# Side-chain changes in a minibinder for a DUF2947 protein

The starting design is a 63-residue minibinder that rests its second and third helices against a DUF2947 domain-containing protein.

Target sequence: MNYITLDDYKKAWVFRHKDMPVSADDAANIKPMSLERAAVLWTTMVSREFDHPDFFDKTDWCGQDESYSQEVNWESAWENGDEQLPEAILAHLDWQANTTVYFCMGRDNIIETTFDVFKRNWQNFMFLADGSLLIGKKRNTVVQFLESGMAKLGEKPSA

Starting binder sequence: NREIYEGFLRMARQLRGVTEEDREEMRNFLRELLDSGLTKAQTEEELRSFGRSLKRLIRMRAR

In silico complex, binder last:
């Protein structure tokens, strides 16, 4: 199996939080990965050496300063209750609504959804984990969200 | 690991602005975390991350 049901996800309650309600249609498109699929995607697209974003170093593209060009604050928008991600993040990603996205919290903890579902429910995702890497299928732009309340805007290597 | 979880729960009860619904979700989260098989270091990071998120929620509600 590549996915577990959202109801079986260890933090499923985050997507049922009454202050940040998620529609049934959106919840059907929030797909936590099985441990096996998460590990494959993580080691292929994120890091072969490290299991969590806190441990990235210069041997992985995620840990190289050259991968990132800008830093912006996500925390203020979240705390204000803003429905949209900060505009600088949206402009940097420049993804289509139907782009498949991976919210990568660690080697064993990845959620797949679409960009429109992520955008509508970004407050739930950031409540779930405030340190993560957001990547898009067949896309080069990335965002690394940091527990500090800042987000690093960057690009992964093309090949 | 149970002692760490109980210490976290006691600390979180002292936070102003936490609703009874929040406390129920905290208990559910801690129960699931206890059953997860994480290392001590992973457990501590999950608790710190959750604590930060809860503090942000409290600040959001104050607006």
């Amino acid at each position: 199996m590549n996915y577990i049901t959202l109801d079986d996800y260890k933090k499923a309650w985050v997507f049922r939080h009454k202050d940040m309600p998620v529609s049934a249609d959106d919840a059907a498109n929030i797909k936590p990965m099985s441990l096996e699929r998460a590990a494959v995607l993580w080691t292929t697209m994120v890091s072969r050496e490290f299991d969590h974003p806190d441990f990235f170093d210069k041997t992985d593209w995620c840990g190289q300063d050259e991968s990132y060009s800008q830093e912006v604050n996500w925390e203020s928008a979240w705390e204000n209750g803003d429905e949209q991600l900060p505009e600088a993040i949206l402009a940097h990603l420049d993804w289509q609504a139907n782009t498949t996205v991976y919210f990568c919290m660690g080697r064993d903890n990845i959620i797949e959804t679409t960009f429109d579902v992520f955008k509508r429910n970004w407050q739930n995702f950031m409540f779930l984990a405030d340190g993560s890497l957001l990547i898009g299928k067949k896309r080069n732009t990335v965002v690394q969200f940091l527990e500090s309340g800042m987000a690093k805007l960057g690009e992964k290597p093309s090949a | 690991n149970r002692e760490i979880y109980e210490g976290f729960l006691r600390m979180a009860r002292q936070l102003r602005g936490v609703t009874e619904e929040d406390r129920e979700e905290m208990r559910n989260f801690l129960r699931e975390l206890l059953d997860s098989g994480l290392t001590k270091a992973q457990t501590e990071e999950e608790l710190r991350s959750f604590g930060r998120s809860l503090k942000r929620l409290i600040r959001m509600r104050a607006r």

Helix 2 lies along the target's Lys10, Lys11, Trp13 and Lys18. Helix 3 crosses the target's Phe127 and Trp78 and meets several acidic residues, including Glu75, Glu79, Asp130 and Glu147. All structures and binding effects here are predicted by computation, not measured. Each round makes one binder mutation in the baseline, the best design so far.

## Round 1: Leu54→Met

What happens when this helix 3 leucine becomes methionine? The design is far less likely to bind, by the model. Leu54 only grazes the target's Phe127, yet the variant cannot be placed reliably. So light a contact does not explain the loss. Leucine stays.

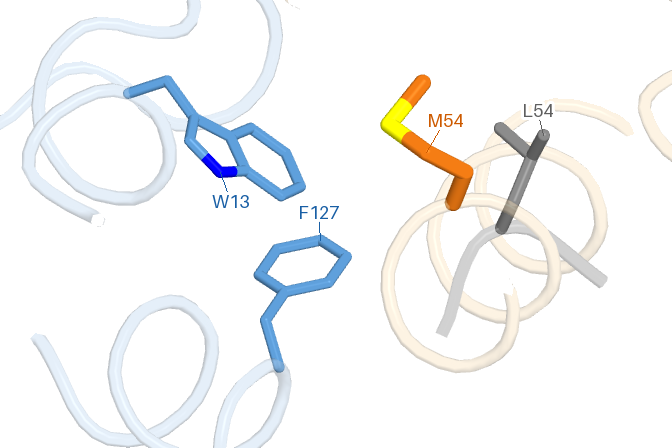
Leu54→Met beside target Trp13 and Phe127, with the old side chain gray, the new one orange and target residues blue. Only one of the repeated predictions is pictured each time, with dashes for its possible hydrogen bonds; some don't hold up in repeat predictions, and the text doesn't count them.

## Round 2: Glu32→Phe

How does an aromatic ring fare at this helix 2 position? The modelled interface deteriorates. Glu32 rests against the target's Lys10, while the phenylalanine variant has no dependable pose from which to read a cause. The baseline is unchanged.

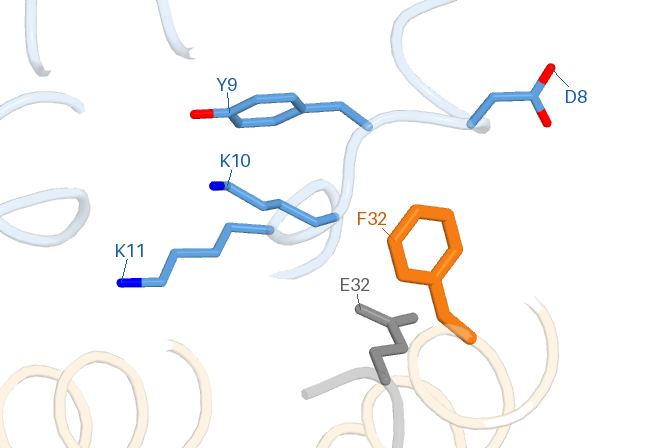
Glu32→Phe with target Asp8, Tyr9, Lys10 and Lys11.

## Round 3: Phe50→Tyr

What does adding a hydroxyl to this helix 3 ring do? Predicted binding becomes much less likely. Phe50 nestles against the target's Trp13 and Phe127, and with tyrosine the binder's placement is uncertain. A polar group may be hard to accommodate among these rings, so phenylalanine remains.

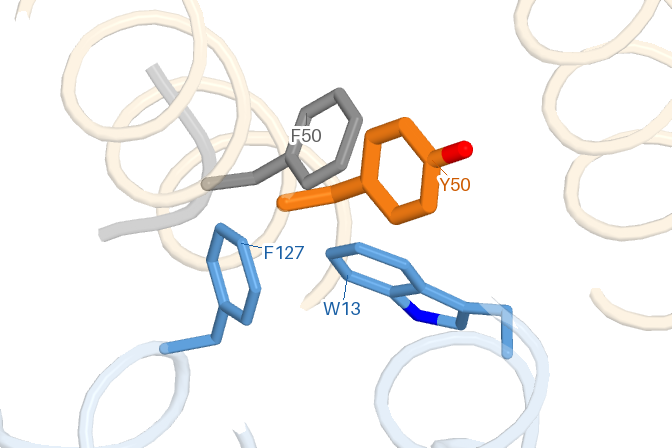
Phe50→Tyr with target Trp13 and Phe127.

## Round 4: Arg61→Tyr

What follows when tyrosine replaces arginine late in helix 3? The modelled interface deteriorates sharply. Arg61 forms a salt bridge with the target's Asp19, a pairing that neutral tyrosine cannot supply. That may contribute, though the variant yields no trustworthy structure to check. Arginine is retained.

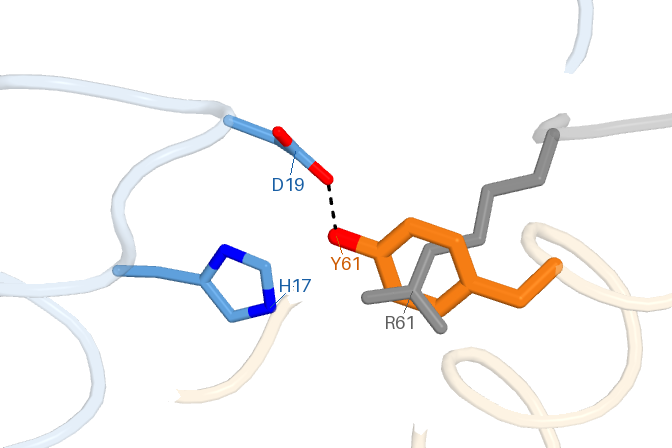
Arg61→Tyr with target His17 and Asp19.

## Round 5: Glu45→Arg

How does a charge reversal on helix 3 play out? By the model, the design is far more likely to bind. Glu45 sits near the target's Asp54 and Glu147, both negative like itself, whereas Arg45 lies against the target's His52 and Phe55. Relief of charge repulsion is a plausible reason for the gain. Arg45 enters the baseline.

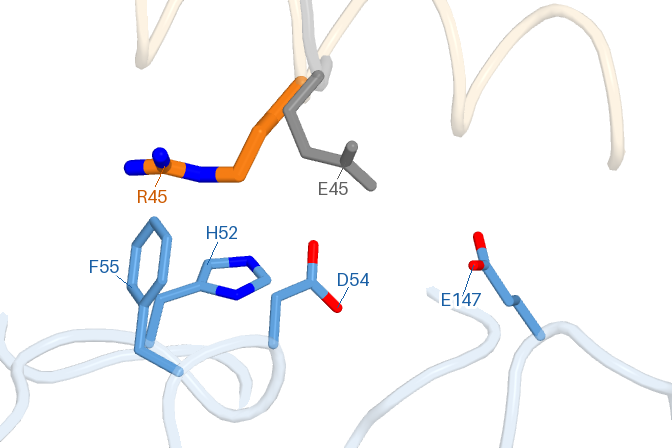
Glu45→Arg with target His52, Asp54, Phe55 and Glu147.

## Round 6: Leu54→Gly

What if position 54 loses its side chain? Binding is predicted to be far less likely. Leucine's light touch on the target's Phe127 is removed, and no reliable pose emerges. Since methionine also fares badly, leucine's branched shape may support the binder's own fold or the seating of helix 3. Leu54 stays.

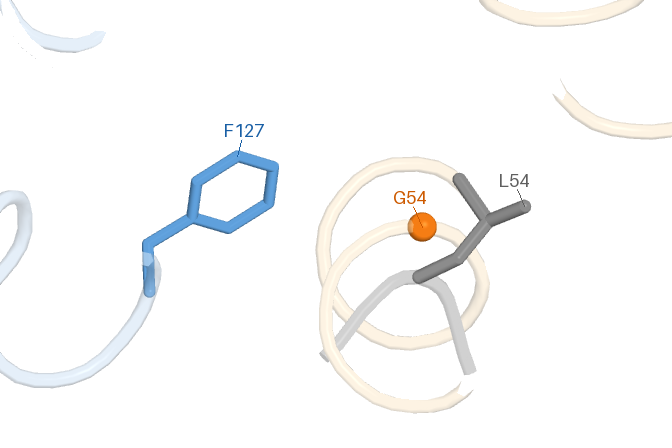
Leu54→Gly with target Phe127.

## Round 7: Ser49→Glu

Does glutamate suit this helix 3 site? The modelled interface gets worse. Ser49 just brushes the target's Asp130. Glu49 gains a salt bridge to target Lys11 and a hydrogen bond to target His52, but brings negative charge near the target's Asp54 and Asp130.

Other contacts shift too: binder Glu25 and Glu46 gain salt bridges, while binder Arg45 leaves target Phe55. Repulsion and rearrangement may outweigh the new bonds. Serine is kept.

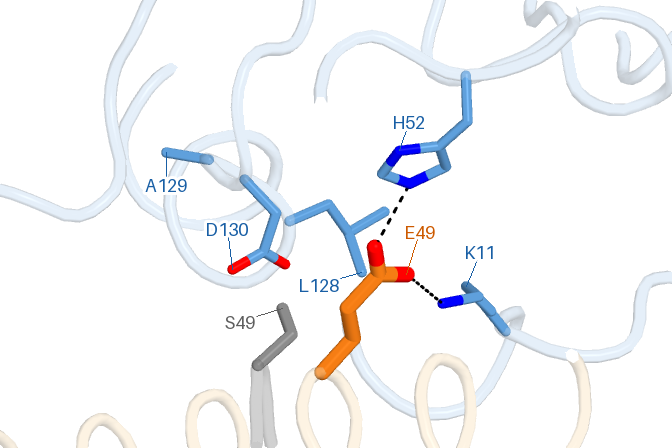
Ser49→Glu with target Lys11, His52 and Asp130.

## Round 8: Arg52→His

What comes of putting histidine here on helix 3? The model makes binding much less likely. The binder's Arg52 forms salt bridges with target Asp130 and Glu147. The variant cannot be positioned with confidence, but a shorter, mostly neutral histidine probably cannot sustain those pairings. The baseline keeps arginine.

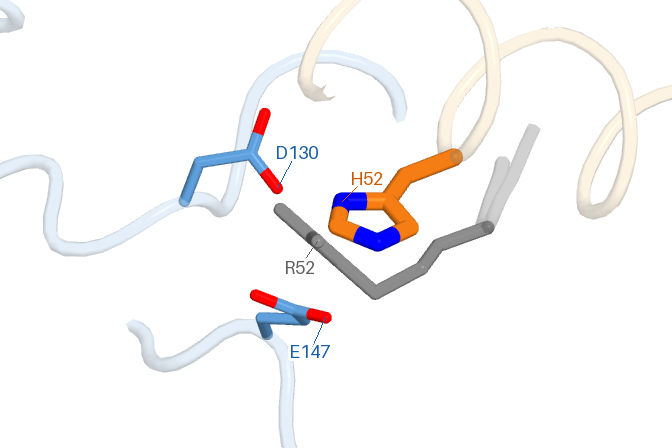
Arg52→His with target Asp130 and Glu147.

## Round 9: Arg59→Gly

How does glycine do toward the end of helix 3? The computed interface deteriorates. Arg59 lies against the target's Glu79 and pairs with its charge. Glycine scarcely reaches that residue, and binder Arg56 loses contact with it too. The missing salt bridge and a more flexible helix could both contribute. Arg59 remains.

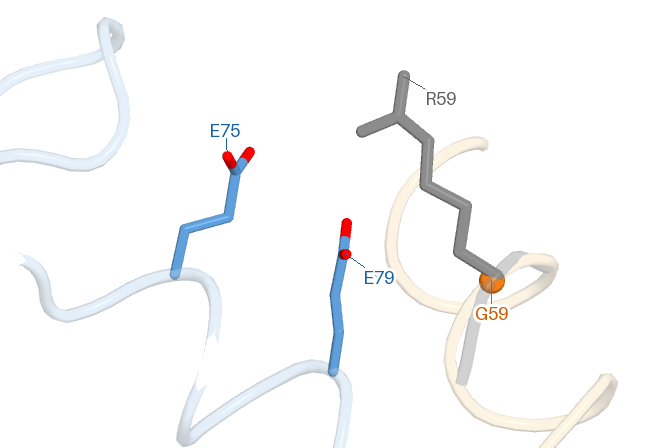
Arg59→Gly with target Glu75 and Glu79.

## Round 10: Glu25→Met

What results from trading this helix 2 acid for methionine? The modelled interface improves greatly. Glu25 contacts only Trp13 on the target, while Met25 also reaches His17 and Phe127. Nearby, binder Glu21 and Asp22 pick up target His17 and binder Asn28 meets target Trp13, although binder Phe29 leaves target Lys11. A nonpolar chain appears to suit this aromatic patch better than a carboxylate. Met25 joins Arg45 in the baseline.

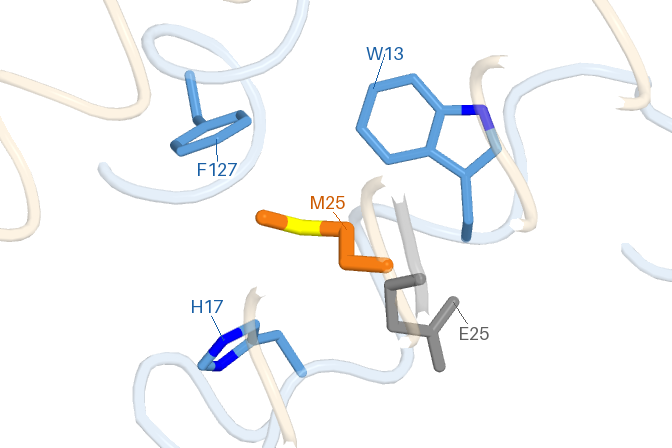
Glu25→Met with target Trp13, His17 and Phe127.

## Round 11: Glu32→Phe

How does this helix 2 mutation fare on the present baseline? The design is more likely to bind, by the model. Glu32 touches the target's Lys10, whereas Phe32 covers both Lys10 and Lys11, perhaps along their hydrocarbon stems. Binder Leu57 also gains contact with target Met20.

The same mutation loses in round 2, so its value depends on context, though the roles of Arg45 and Met25 cannot be separated. Phe32 is carried forward.

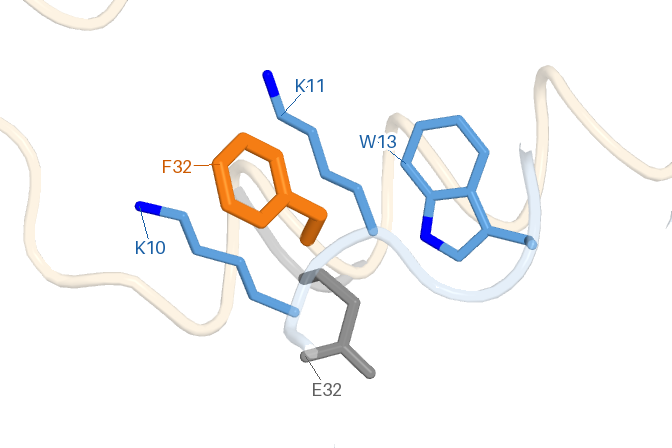
Glu32→Phe with target Lys10, Lys11 and Trp13.

## Round 12: Arg63→His

What does histidine do in the binder's C-terminal loop? The modelled interface is essentially unchanged. Both residues hydrogen-bond to the target's Asn80, and histidine's added packing there brings no clear benefit. Arg63 stays.

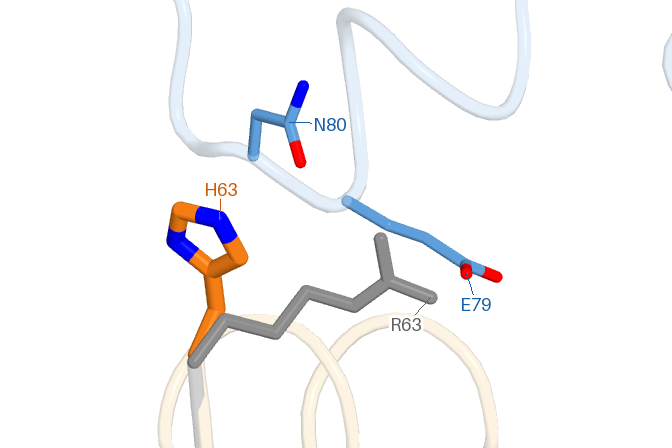
Arg63→His with target Glu79 and Asn80.

## Round 13: Arg45→Gly

What happens when this helix 3 side chain is removed? The design is about as likely to bind as before, by the model. In this baseline, Arg45 touches the target's His52 and Phe55 and forms a salt bridge with its Asp54. Glycine makes no lasting contact, which suggests that the gain in round 5 comes mainly from removing glutamate. The baseline retains Arg45.

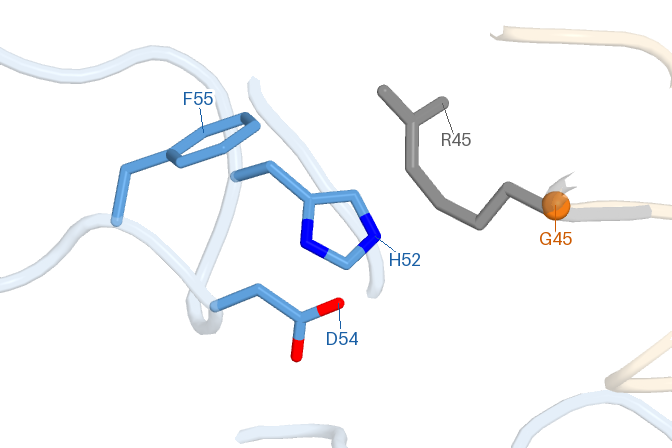
Arg45→Gly with target His52, Asp54 and Phe55.

## Round 14: Arg61→Asn

How does a short amide serve late in helix 3? Predicted binding becomes less likely. The salt bridge to target Asp19 gives way to a hydrogen bond, and binder Asp22 and Leu57 lose their respective contacts with target His17 and Met20. Together with the tyrosine result, this points to a preference for a long, positive side chain. Arg61 is kept.

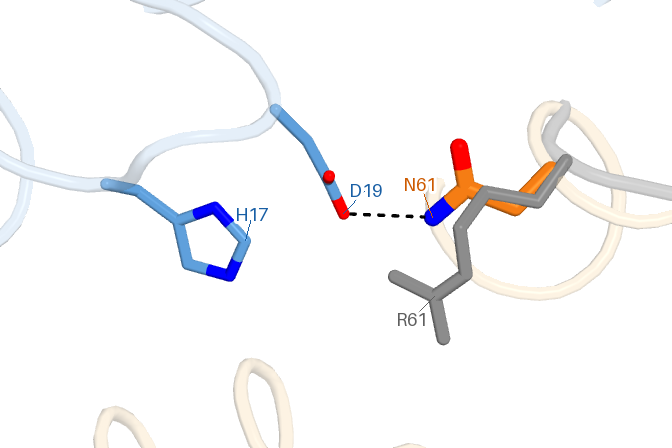
Arg61→Asn with target His17 and Asp19.

## Round 15: Met25→Leu

What changes with leucine at this helix 2 position? The modelled interface holds about level. Leucine meets the same target residues as methionine, Trp13, His17 and Phe127, and binder Phe32 now reaches Trp13 as well. Nonpolar character seems to matter more here than exact shape. Met25 remains.

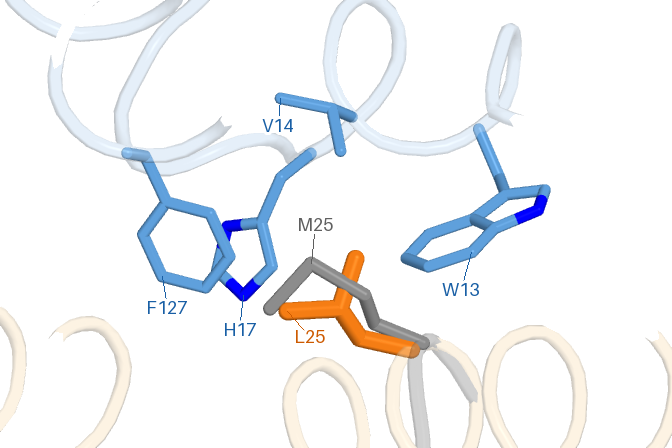
Met25→Leu with target Trp13, Val14, His17 and Phe127.

## Round 16: Arg56→Val

What is the effect of valine at this point on helix 3? The modelled interface deteriorates. Arg56 stretches across the target's Trp74, Trp78 and Glu79, forms salt bridges with Glu75 and Asp130, and hydrogen-bonds to the backbone of Glu147. Valine keeps only Trp78 and Glu79.

Binder Arg45 shifts toward target Asp130 and Glu147, while binder Arg52 loses Glu147. This reshuffling apparently cannot replace the lost reach and charge, and Arg56 stays.

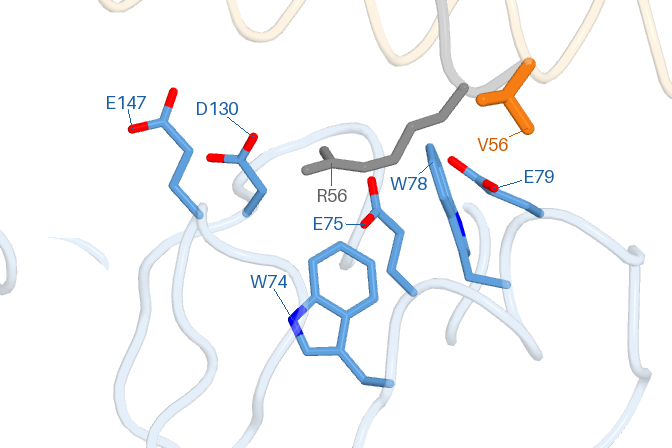
Arg56→Val with target Trp74, Glu75, Trp78, Glu79, Asp130 and Glu147.

## Glu25→Met/Glu32→Phe/Glu45→Arg

The top-ranked design carries these three mutations. By the model, it is far more likely to bind than the start, and its interface is predicted with confidence.

Final binder sequence: NREIYEGFLRMARQLRGVTEEDREMMRNFLRFLLDSGLTKAQTERELRSFGRSLKRLIRMRAR

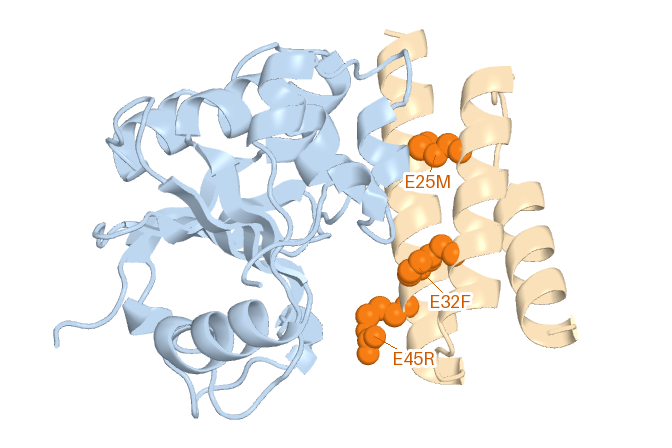
The whole final complex, with the target pale blue, the binder pale orange and the side chains of Glu25→Met/Glu32→Phe/Glu45→Arg as orange spheres.

The predictions favor nonpolar side chains over the target's Trp13 and Phe127: methionine or leucine at binder position 25, phenylalanine at 50 and leucine at 54. Phenylalanine at 32 helps once Met25 and Arg45 are present. Binder Leu57 and Met60 extend the packing over target Trp78, though neither is varied here.

Facing the target's acids, the predictions favor arginine at binder positions 52, 56, 59 and 61. Position 45 accepts arginine or glycine, and position 63 arginine or histidine. They argue against glutamate at 25, 45 or 49, a hydroxyl on the ring at 50, methionine or glycine at 54, and neutral replacements for those four arginines.